Side-chain replacements in a minibinder against an MpsC domain protein

The target is the Na+-translocating membrane potential-generating system MpsC domain-containing protein from Candidatus Epulonipiscium sp.

Target sequence: MKQNKEKLSKIIDEILTYLFSIGATDISVRVQEKEKEFIVHIQSDFALGHEKKIKQMSKFLNVPRQRDMEEYYWNLTGTSHVGKELFVVGIMIDRVEISTEGQQLEIYLYRQK

Starting minibinder: SEEEIIRILREEAGLNDLEVRLALLMLKHRAEILDDPEELRISVSEFFSGPNGILPDRFAKNSNSAEIVAELVELVKELQ

Predicted structure:
């Protein structure tokens, strides 16, 4: 329970850092705890010319979740930064959905408890 | 071959079993994303020993680290 919410906060922090790097100026985050999973819904703008970076974000996050590597990594990051390593975020989540319309993007992240 | 990548990671880079699995997954994943061999090499090098690297610094101390990264990149592209 306690570590799950801390991990989720770190996941969101890393994604916000990435969104700022592509020129986000208006970000909303909604976190829902369901019986068996967390759902994170993020809506954001982004600056012109970053469409390829959004595709890269989707690819970096779309890696199979690795629960044992998650625990290993979590113990390491208690002392280090991972702000540019979306791969690490990806191994901590079960599914990601990213879509864009104009200069707006929408992200859904799913993490089972 | 994947076995040769694993051997290099364990024996030449000095990684433990979980670190080898993490590095192998990372190599395969980035090779699918990054088409440019030089961009891939830089990305892999940064993963191991960059400011935000999450693997032990043992690899960065190896005088052959650039050669090891280049060999890993070549081998992982052969898997694709």
């Amino acid at each position: 329970m306690k570590q799950n919410k801390e991990k989720l906060s770190k996941i969101i922090d890393e994604i916000l850092t990435y969104l700022f790097s592509i020129g986000a100026t208006d970000i909303s985050v909604r976190v829902q705890e369901k019986e068996k999973e967390f759902i994170v819904h993020i809506q954001s703008d982004f600056a012109l010319g970053h469409e390829k970076k959004i595709k890269q974000m989707s690819k970096f996050l779309n890696v199979p979740r690795q629960r044992d590597m998650e625990e290993y990594y979590w113990n390491l990051t208690g002392t280090s930064h991972v702000g540019k390593e979306l791969f690490v975020v990806g191994i901590m989540i079960d599914r990601v959905e990213i879509s864009t319309e104009g200069q707006q993007l929408e992200i859904y992240l799913y993490r089972q408890k | 071959s994947e076995e040769e990548i694993i051997r290099i990671l364990r024996e030449e880079a000095g990684l433990n079993d979980l670190e080898v699995r993490l590095a192998l997954l990372m190599l395969k994943h980035r090779a699918e994303i990054l088409d440019d061999p030089e961009e891939l090499r830089i990305s892999v090098s940064e993963f191991f020993s960059g400011p935000n690297g999450i693997l032990p610094d043992r690899f960065a101390k190896n005088s052959n680290s650039a050669e090891i990264v280049a060999e890993l990149v070549e081998l992982v592209k052969e898997l694709q």

Every structure and change in binding described here is a prediction, and none has been measured.

The first mutant changes the binder's leucine 18, arginine 21 and leucine 22 all to lysine, and is predicted to bind more weakly than the starting design. Originally, Leu18 rests on the target's Tyr72, and Leu22 on its Met69 and Phe87. Arg21 hydrogen-bonds to target Gln66, forms a salt bridge with Asp68 and lies against Met69. The mutant has no reliable pose, perhaps because a charge at position 22 suits that greasy patch poorly.

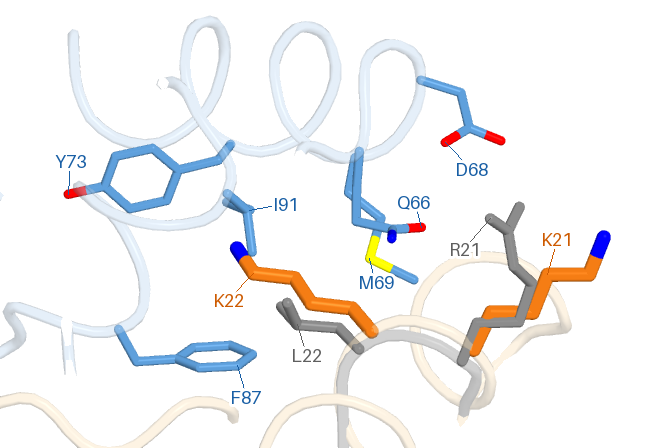
Leucine 22 and arginine 21 to lysine, overlaid on the earlier pose near target Asp68, Met69 and Phe87, with old side chains gray, new ones orange and target residues blue. These views use one predicted model apiece and draw its polar contacts as dashes; the description keeps to bonds found in a majority of the models.

Changing arginine 21 to tyrosine, glutamate 39 to glycine and isoleucine 54 to arginine is computed to be unfavorable. Binder Glu39 and Ile54 only graze the target, so I suspect position 21, where tyrosine cannot supply the charge that pairs with target Asp68. There is no dependable model of the complex to confirm this.

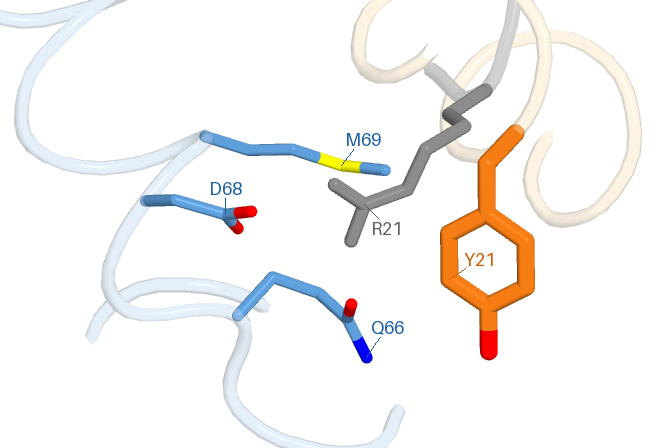
Arginine 21 to tyrosine, overlaid on the earlier pose beside target Gln66, Asp68 and Met69.

Leucine 18 to lysine, isoleucine 33 to valine and phenylalanine 47 to glycine together leave predicted binding about the same. Lys18 lies against target Met69 and Tyr72, so it probably does not explain the first mutant by itself. Val33 keeps target Lys59 but loses Phe60, and Gly47 gives up target Phe87. Binder Arg30 and Ile54 pick up those two rings, respectively, which may compensate. The starting design remains the best design so far.

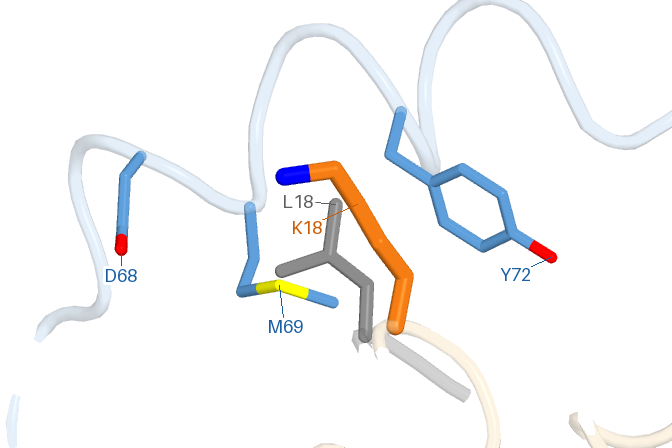
Leucine 18 to lysine, with target Asp68, Met69 and Tyr72.

Pairing isoleucine 33 to tryptophan with phenylalanine 47 to asparagine is predicted to impair binding. Ile33 normally fits against target Lys59 and Phe60, and Phe47 against target Phe87, while the mutant's placement is uncertain. Since the previous mutant manages without the ring at 47, tryptophan's bulk is a plausible cause, though asparagine may carry its own cost.

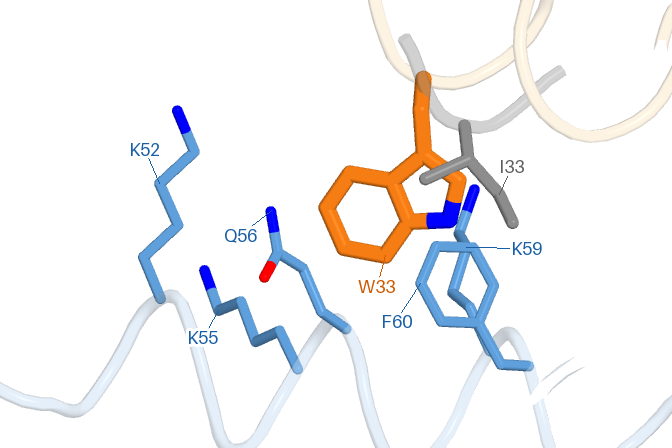
Isoleucine 33 to tryptophan, near target Gln56, Lys59 and Phe60.

With methionine 26 to valine and isoleucine 33 to valine, the prediction is essentially level. Val26 still touches target Phe87, and Val33 holds Phe60. The binder shifts, so that its Leu25 trades target Val63 and Gln66 for Met69, and its His29 loses a hydrogen bond to the target's Lys59 backbone. New contacts with target Asp68 and Tyr73 may offset this. Neither replacement is kept.

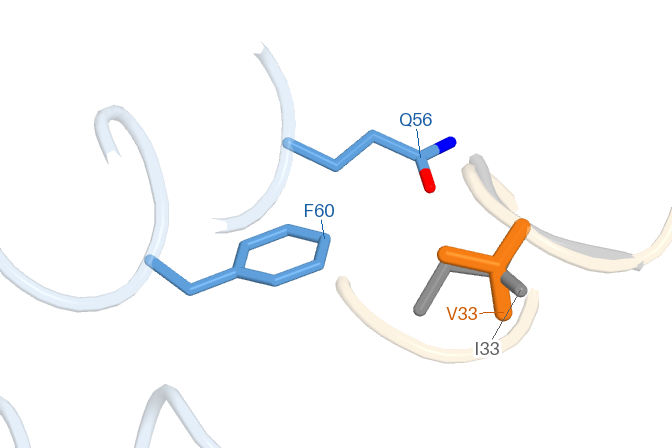
Isoleucine 33 to valine beside target Gln56 and Phe60, with the old binder overlaid on the new pose.

The mutant carrying arginine 21 to leucine, leucine 25 to valine and phenylalanine 47 to leucine is inferior by the score. No clear pose emerges. Leucine cannot make Arg21's polar bonds, and valine may be too short to span target Val63, Gln66 and Phe87 as Leu25 does.

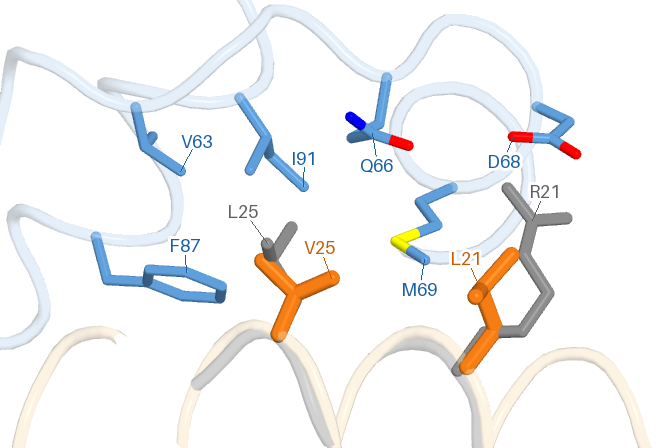
Leucine 25 to valine and arginine 21 to leucine, overlaid on the earlier pose near target Val63, Gln66, Asp68 and Phe87.

Arginine 21 to glutamate plus histidine 29 to phenylalanine comes out behind in the prediction. The new contacts cannot be trusted, but glutamate would put a negative charge beside target Asp68. Phenylalanine might cover target Phe60 and Val63 as His29 does, yet its ring cannot hydrogen-bond to the Lys59 backbone.

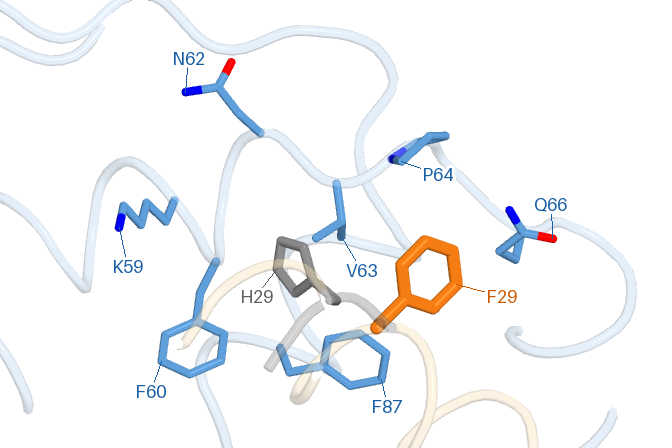
Histidine 29 to phenylalanine, among target Lys59, Phe60 and Val63.

Taken together, glutamate 19 to histidine, arginine 21 to valine and isoleucine 33 to glutamate are predicted to impair binding. Binder Glu19 both leans on and hydrogen-bonds to target Tyr72. The mutant risks that contact, removes the partner of target Asp68 and brings a charge toward Phe60. Any of these could explain why it finds no definite position.

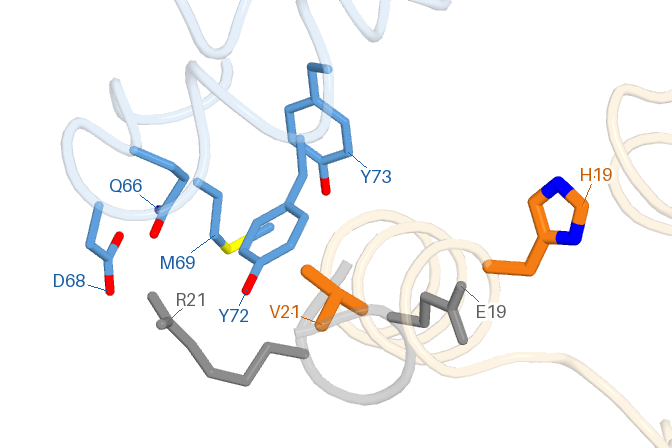
Arginine 21 to valine and glutamate 19 to histidine, with target Gln66, Asp68 and Tyr72.

Changing leucine 25 to arginine and glutamate 39 to asparagine gives a binder predicted to bind more weakly. Its pose is unresolved. Glu39 is peripheral, whereas Leu25 sits among target Val63, Gln66 and Phe87, a largely nonpolar site that probably has trouble accommodating a long, charged side chain.

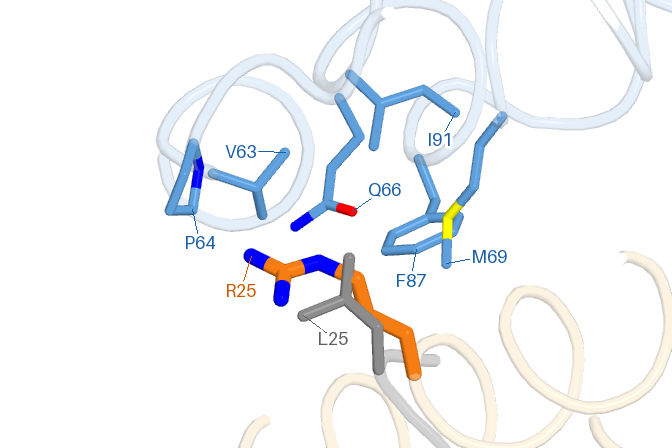
Leucine 25 to arginine, near target Val63, Gln66 and Phe87.

Leucine 18 to isoleucine, isoleucine 33 to valine and asparagine 64 to aspartate are computed to be roughly neutral as a set. Ile18 keeps target Tyr72, Val33 meets target Gln56, Lys59 and Phe60, and loop position 64 makes no lasting contact either way. These conservative replacements seem to preserve the packing, and none is carried forward.

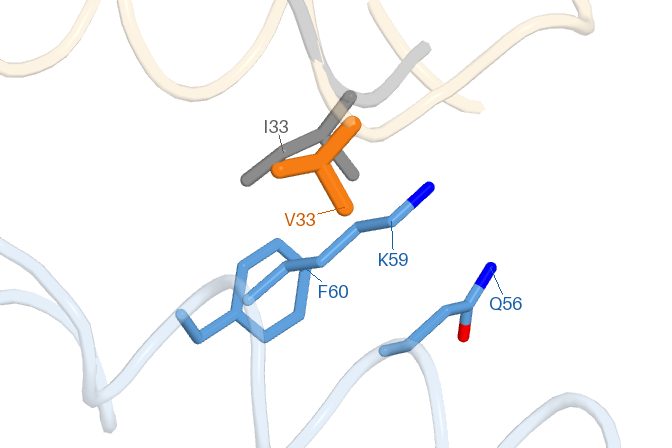
Isoleucine 33 to valine, with target Gln56, Lys59 and Phe60.

The combination of leucine 18 to proline and glutamate 39 to arginine is inferior by the score. The model cannot place it with confidence. Leucine, lysine and isoleucine at 18 all reach target Tyr72, so the likelier problem is proline's effect on the backbone of the binder's second helix, although Arg39 may contribute.

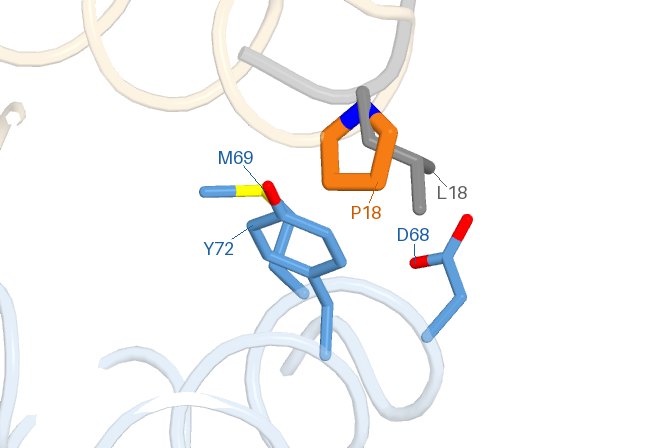
Leucine 18 to proline, beside target Asp68, Met69 and Tyr72.

Glutamate 19 to tryptophan with arginine 30 to glutamine is computed to be unfavorable. The original residues provide a hydrogen bond to target Tyr72 and a salt bridge to target Glu85. Tryptophan may crowd the tyrosine, and neutral glutamine cannot form the bridge, but no credible pose shows which matters more.

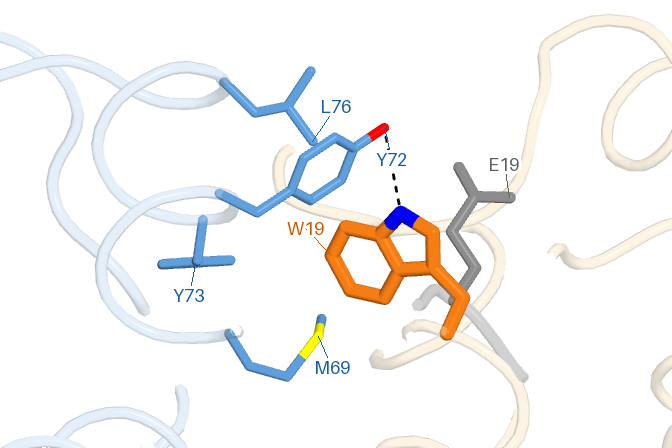
Glutamate 19 to tryptophan, near target Tyr72, Tyr73 and Leu76.

A mutant with glutamate 19 to tyrosine, arginine 21 to histidine and histidine 29 to aspartate comes out behind in the prediction. All three original residues hydrogen-bond to the target, at Tyr72, Gln66 and the Lys59 backbone respectively. Disturbing them together may be why the binder has no settled placement.

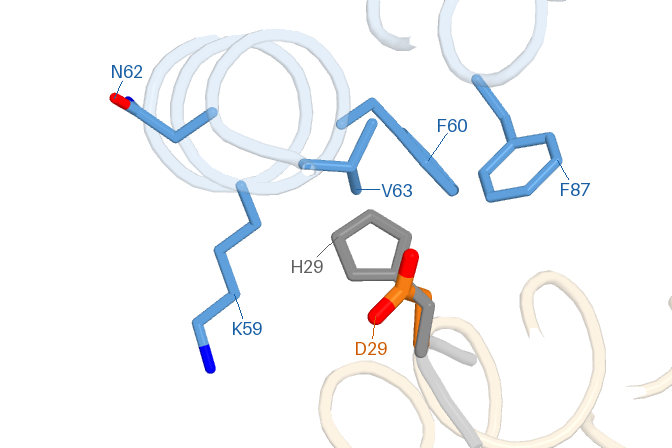
Histidine 29 to aspartate, with target Lys59, Phe60 and Val63.

Leucine 22 to phenylalanine, histidine 29 to asparagine and leucine 55 to tryptophan together are predicted to improve binding greatly. Where Leu22 touches target Met69 and Phe87, Phe22 reaches Met69, Tyr72, Tyr73 and Val88 in a shifted pose, so the larger ring plausibly fills this aromatic, hydrophobic patch better. Trp55 hydrogen-bonds to target Tyr72 from a loop position that had no stable contact. Asn29 rests on target Phe87, giving up His29's contacts, and binder Asp35 gains a salt bridge to target Lys52. The credit cannot be divided among the three replacements, and all pass into the new best design so far.

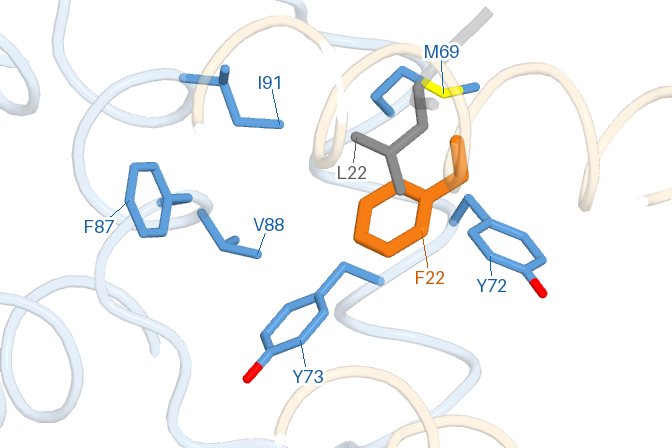
Leucine 22 to phenylalanine, among target Met69, Tyr72, Tyr73 and Val88.

On that background, a mutant with leucine 25 to asparagine, arginine 30 to phenylalanine and asparagine 52 to methionine is predicted to bind much more weakly. Asn25 hydrogen-bonds to target Gln66 but sheds leucine's packing against Gln66, Met69 and Ile91. Phe30 touches target Phe60 and Phe87 at the price of the Glu85 salt bridge, while position 52 stays marginal. The binder moves, and its Phe22 leaves target Tyr72. The contacts gained elsewhere apparently do not repay these losses.

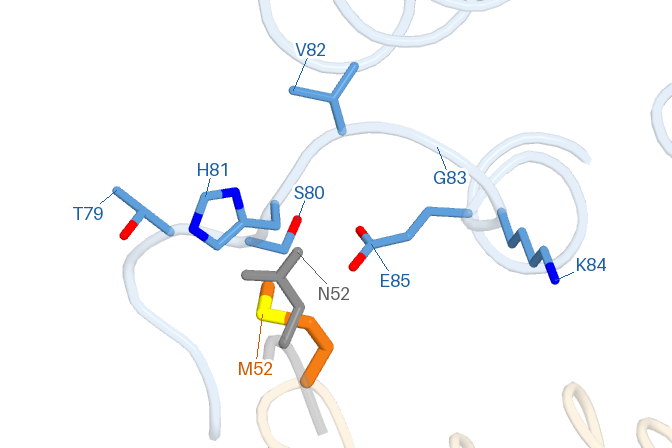
Asparagine 52 to methionine, near target Ser80, His81, Lys84 and Glu85.

Changing glutamate 19 to valine, aspartate 36 to alanine and glycine 53 to methionine is computed to be strongly unfavorable. Only Glu19 has a firm contact, with target Tyr72, and the mutant gives no usable pose, so contacts hardly explain the size of the drop. The binder's loop may need glycine's flexibility at 53.

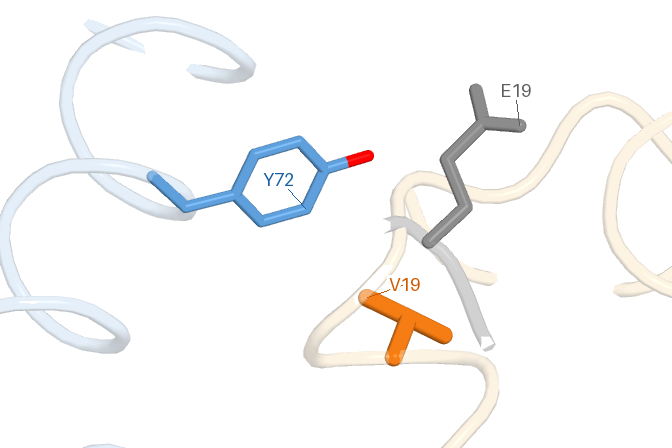
Glutamate 19 to valine, overlaid on the earlier pose beside target Tyr72.

Leucine 34 to phenylalanine plus glutamate 39 to aspartate comes out ahead in the prediction. Loop residue 34 switches from target Phe87 to Phe60, pairing two aromatic rings. The shorter Asp39 loses the salt bridge to target Lys52 and the hydrogen bond to Gln56 that Glu39 makes in this background, and binder Asp35 also releases Lys52. Meanwhile, binder Leu18 gains target Asp68, Phe22 gains target Ile91, and Asn29 hydrogen-bonds to the target's Lys59 backbone. Better central packing may outweigh the polar contacts lost at the edge, though neither replacement is tested alone. Both are kept in the best design so far.

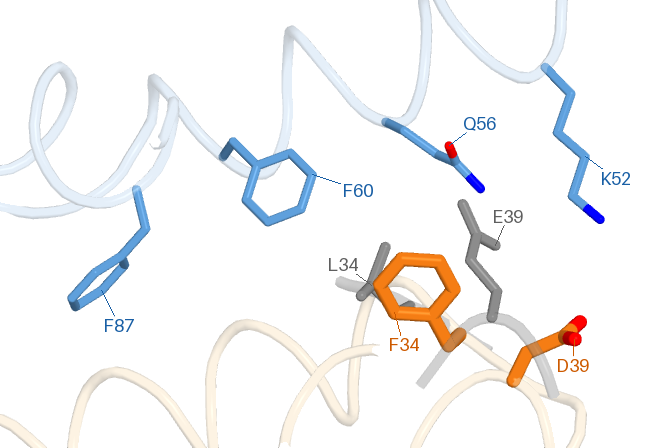
Leucine 34 to phenylalanine and glutamate 39 to aspartate, with target Lys52, Gln56, Phe60 and Phe87.

Against that design, arginine 21 to asparagine, leucine 25 to isoleucine and phenylalanine 34 to lysine give a mutant far inferior by the score. Without a convincing pose, the reasons are inferred: asparagine cannot form a salt bridge with target Asp68, isoleucine's branching may fit poorly between Met69 and Phe87, and lysine offers Phe60 a charge in place of a ring.

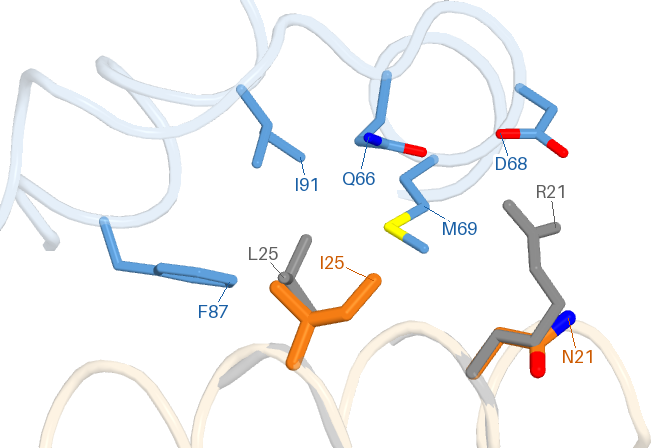
Leucine 25 to isoleucine and arginine 21 to asparagine, overlaid on the earlier pose near target Gln66, Asp68, Met69 and Phe87.

The best design overall carries leucine 22 to phenylalanine, histidine 29 to asparagine, leucine 34 to phenylalanine, glutamate 39 to aspartate and leucine 55 to tryptophan. It is predicted to bind far more tightly than the start, with a confidently modelled interface.

Final sequence: SEEEIIRILREEAGLNDLEVRFALLMLKNRAEIFDDPEDLRISVSEFFSGPNGIWPDRFAKNSNSAEIVAELVELVKELQ

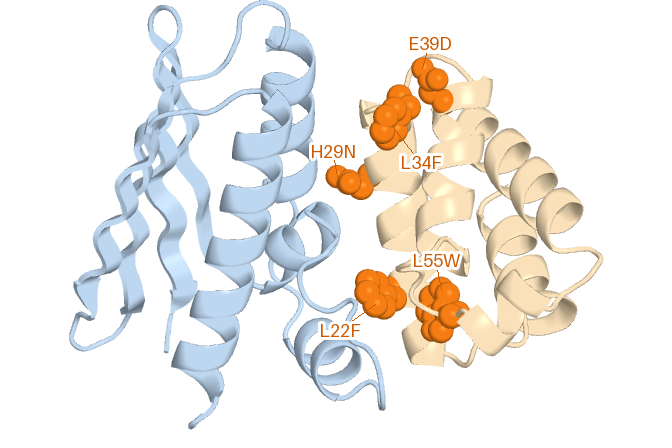
The whole final complex, with the target pale blue, the binder pale orange and side chains that differ from the start as orange spheres.

For this target, the predictions favor a binder whose second helix lays hydrophobic side chains across the target's Phe60, Met69, Tyr72, Tyr73 and Phe87. That means an aromatic ring at binder position 22, leucine at 25 and modest nonpolar residues at 26 and 33, where valine is tolerated in the starting design. From the loops, Phe34 meets target Phe60 and Trp55 hydrogen-bonds to target Tyr72. Around this core, the favored polar pairs are binder Arg21 with target Gln66 and Asp68, Glu19 with target Tyr72, Arg30 with target Glu85, and Asn29 with the target's Lys59 backbone. Binder positions 18 and 47 allow some variation, and salt bridges to target Lys52 appear dispensable.

The predictions disfavor every mutant that replaces binder Glu19, Arg21, Leu25 or Arg30. They also go against those carrying proline at 18, lysine at 22 or 34, phenylalanine or aspartate at 29, tryptophan or glutamate at 33, or methionine at 53. Because these replacements always come in groups, the recurring patterns, such as keeping arginine at 21 and leucine at 25, deserve more weight than any single case.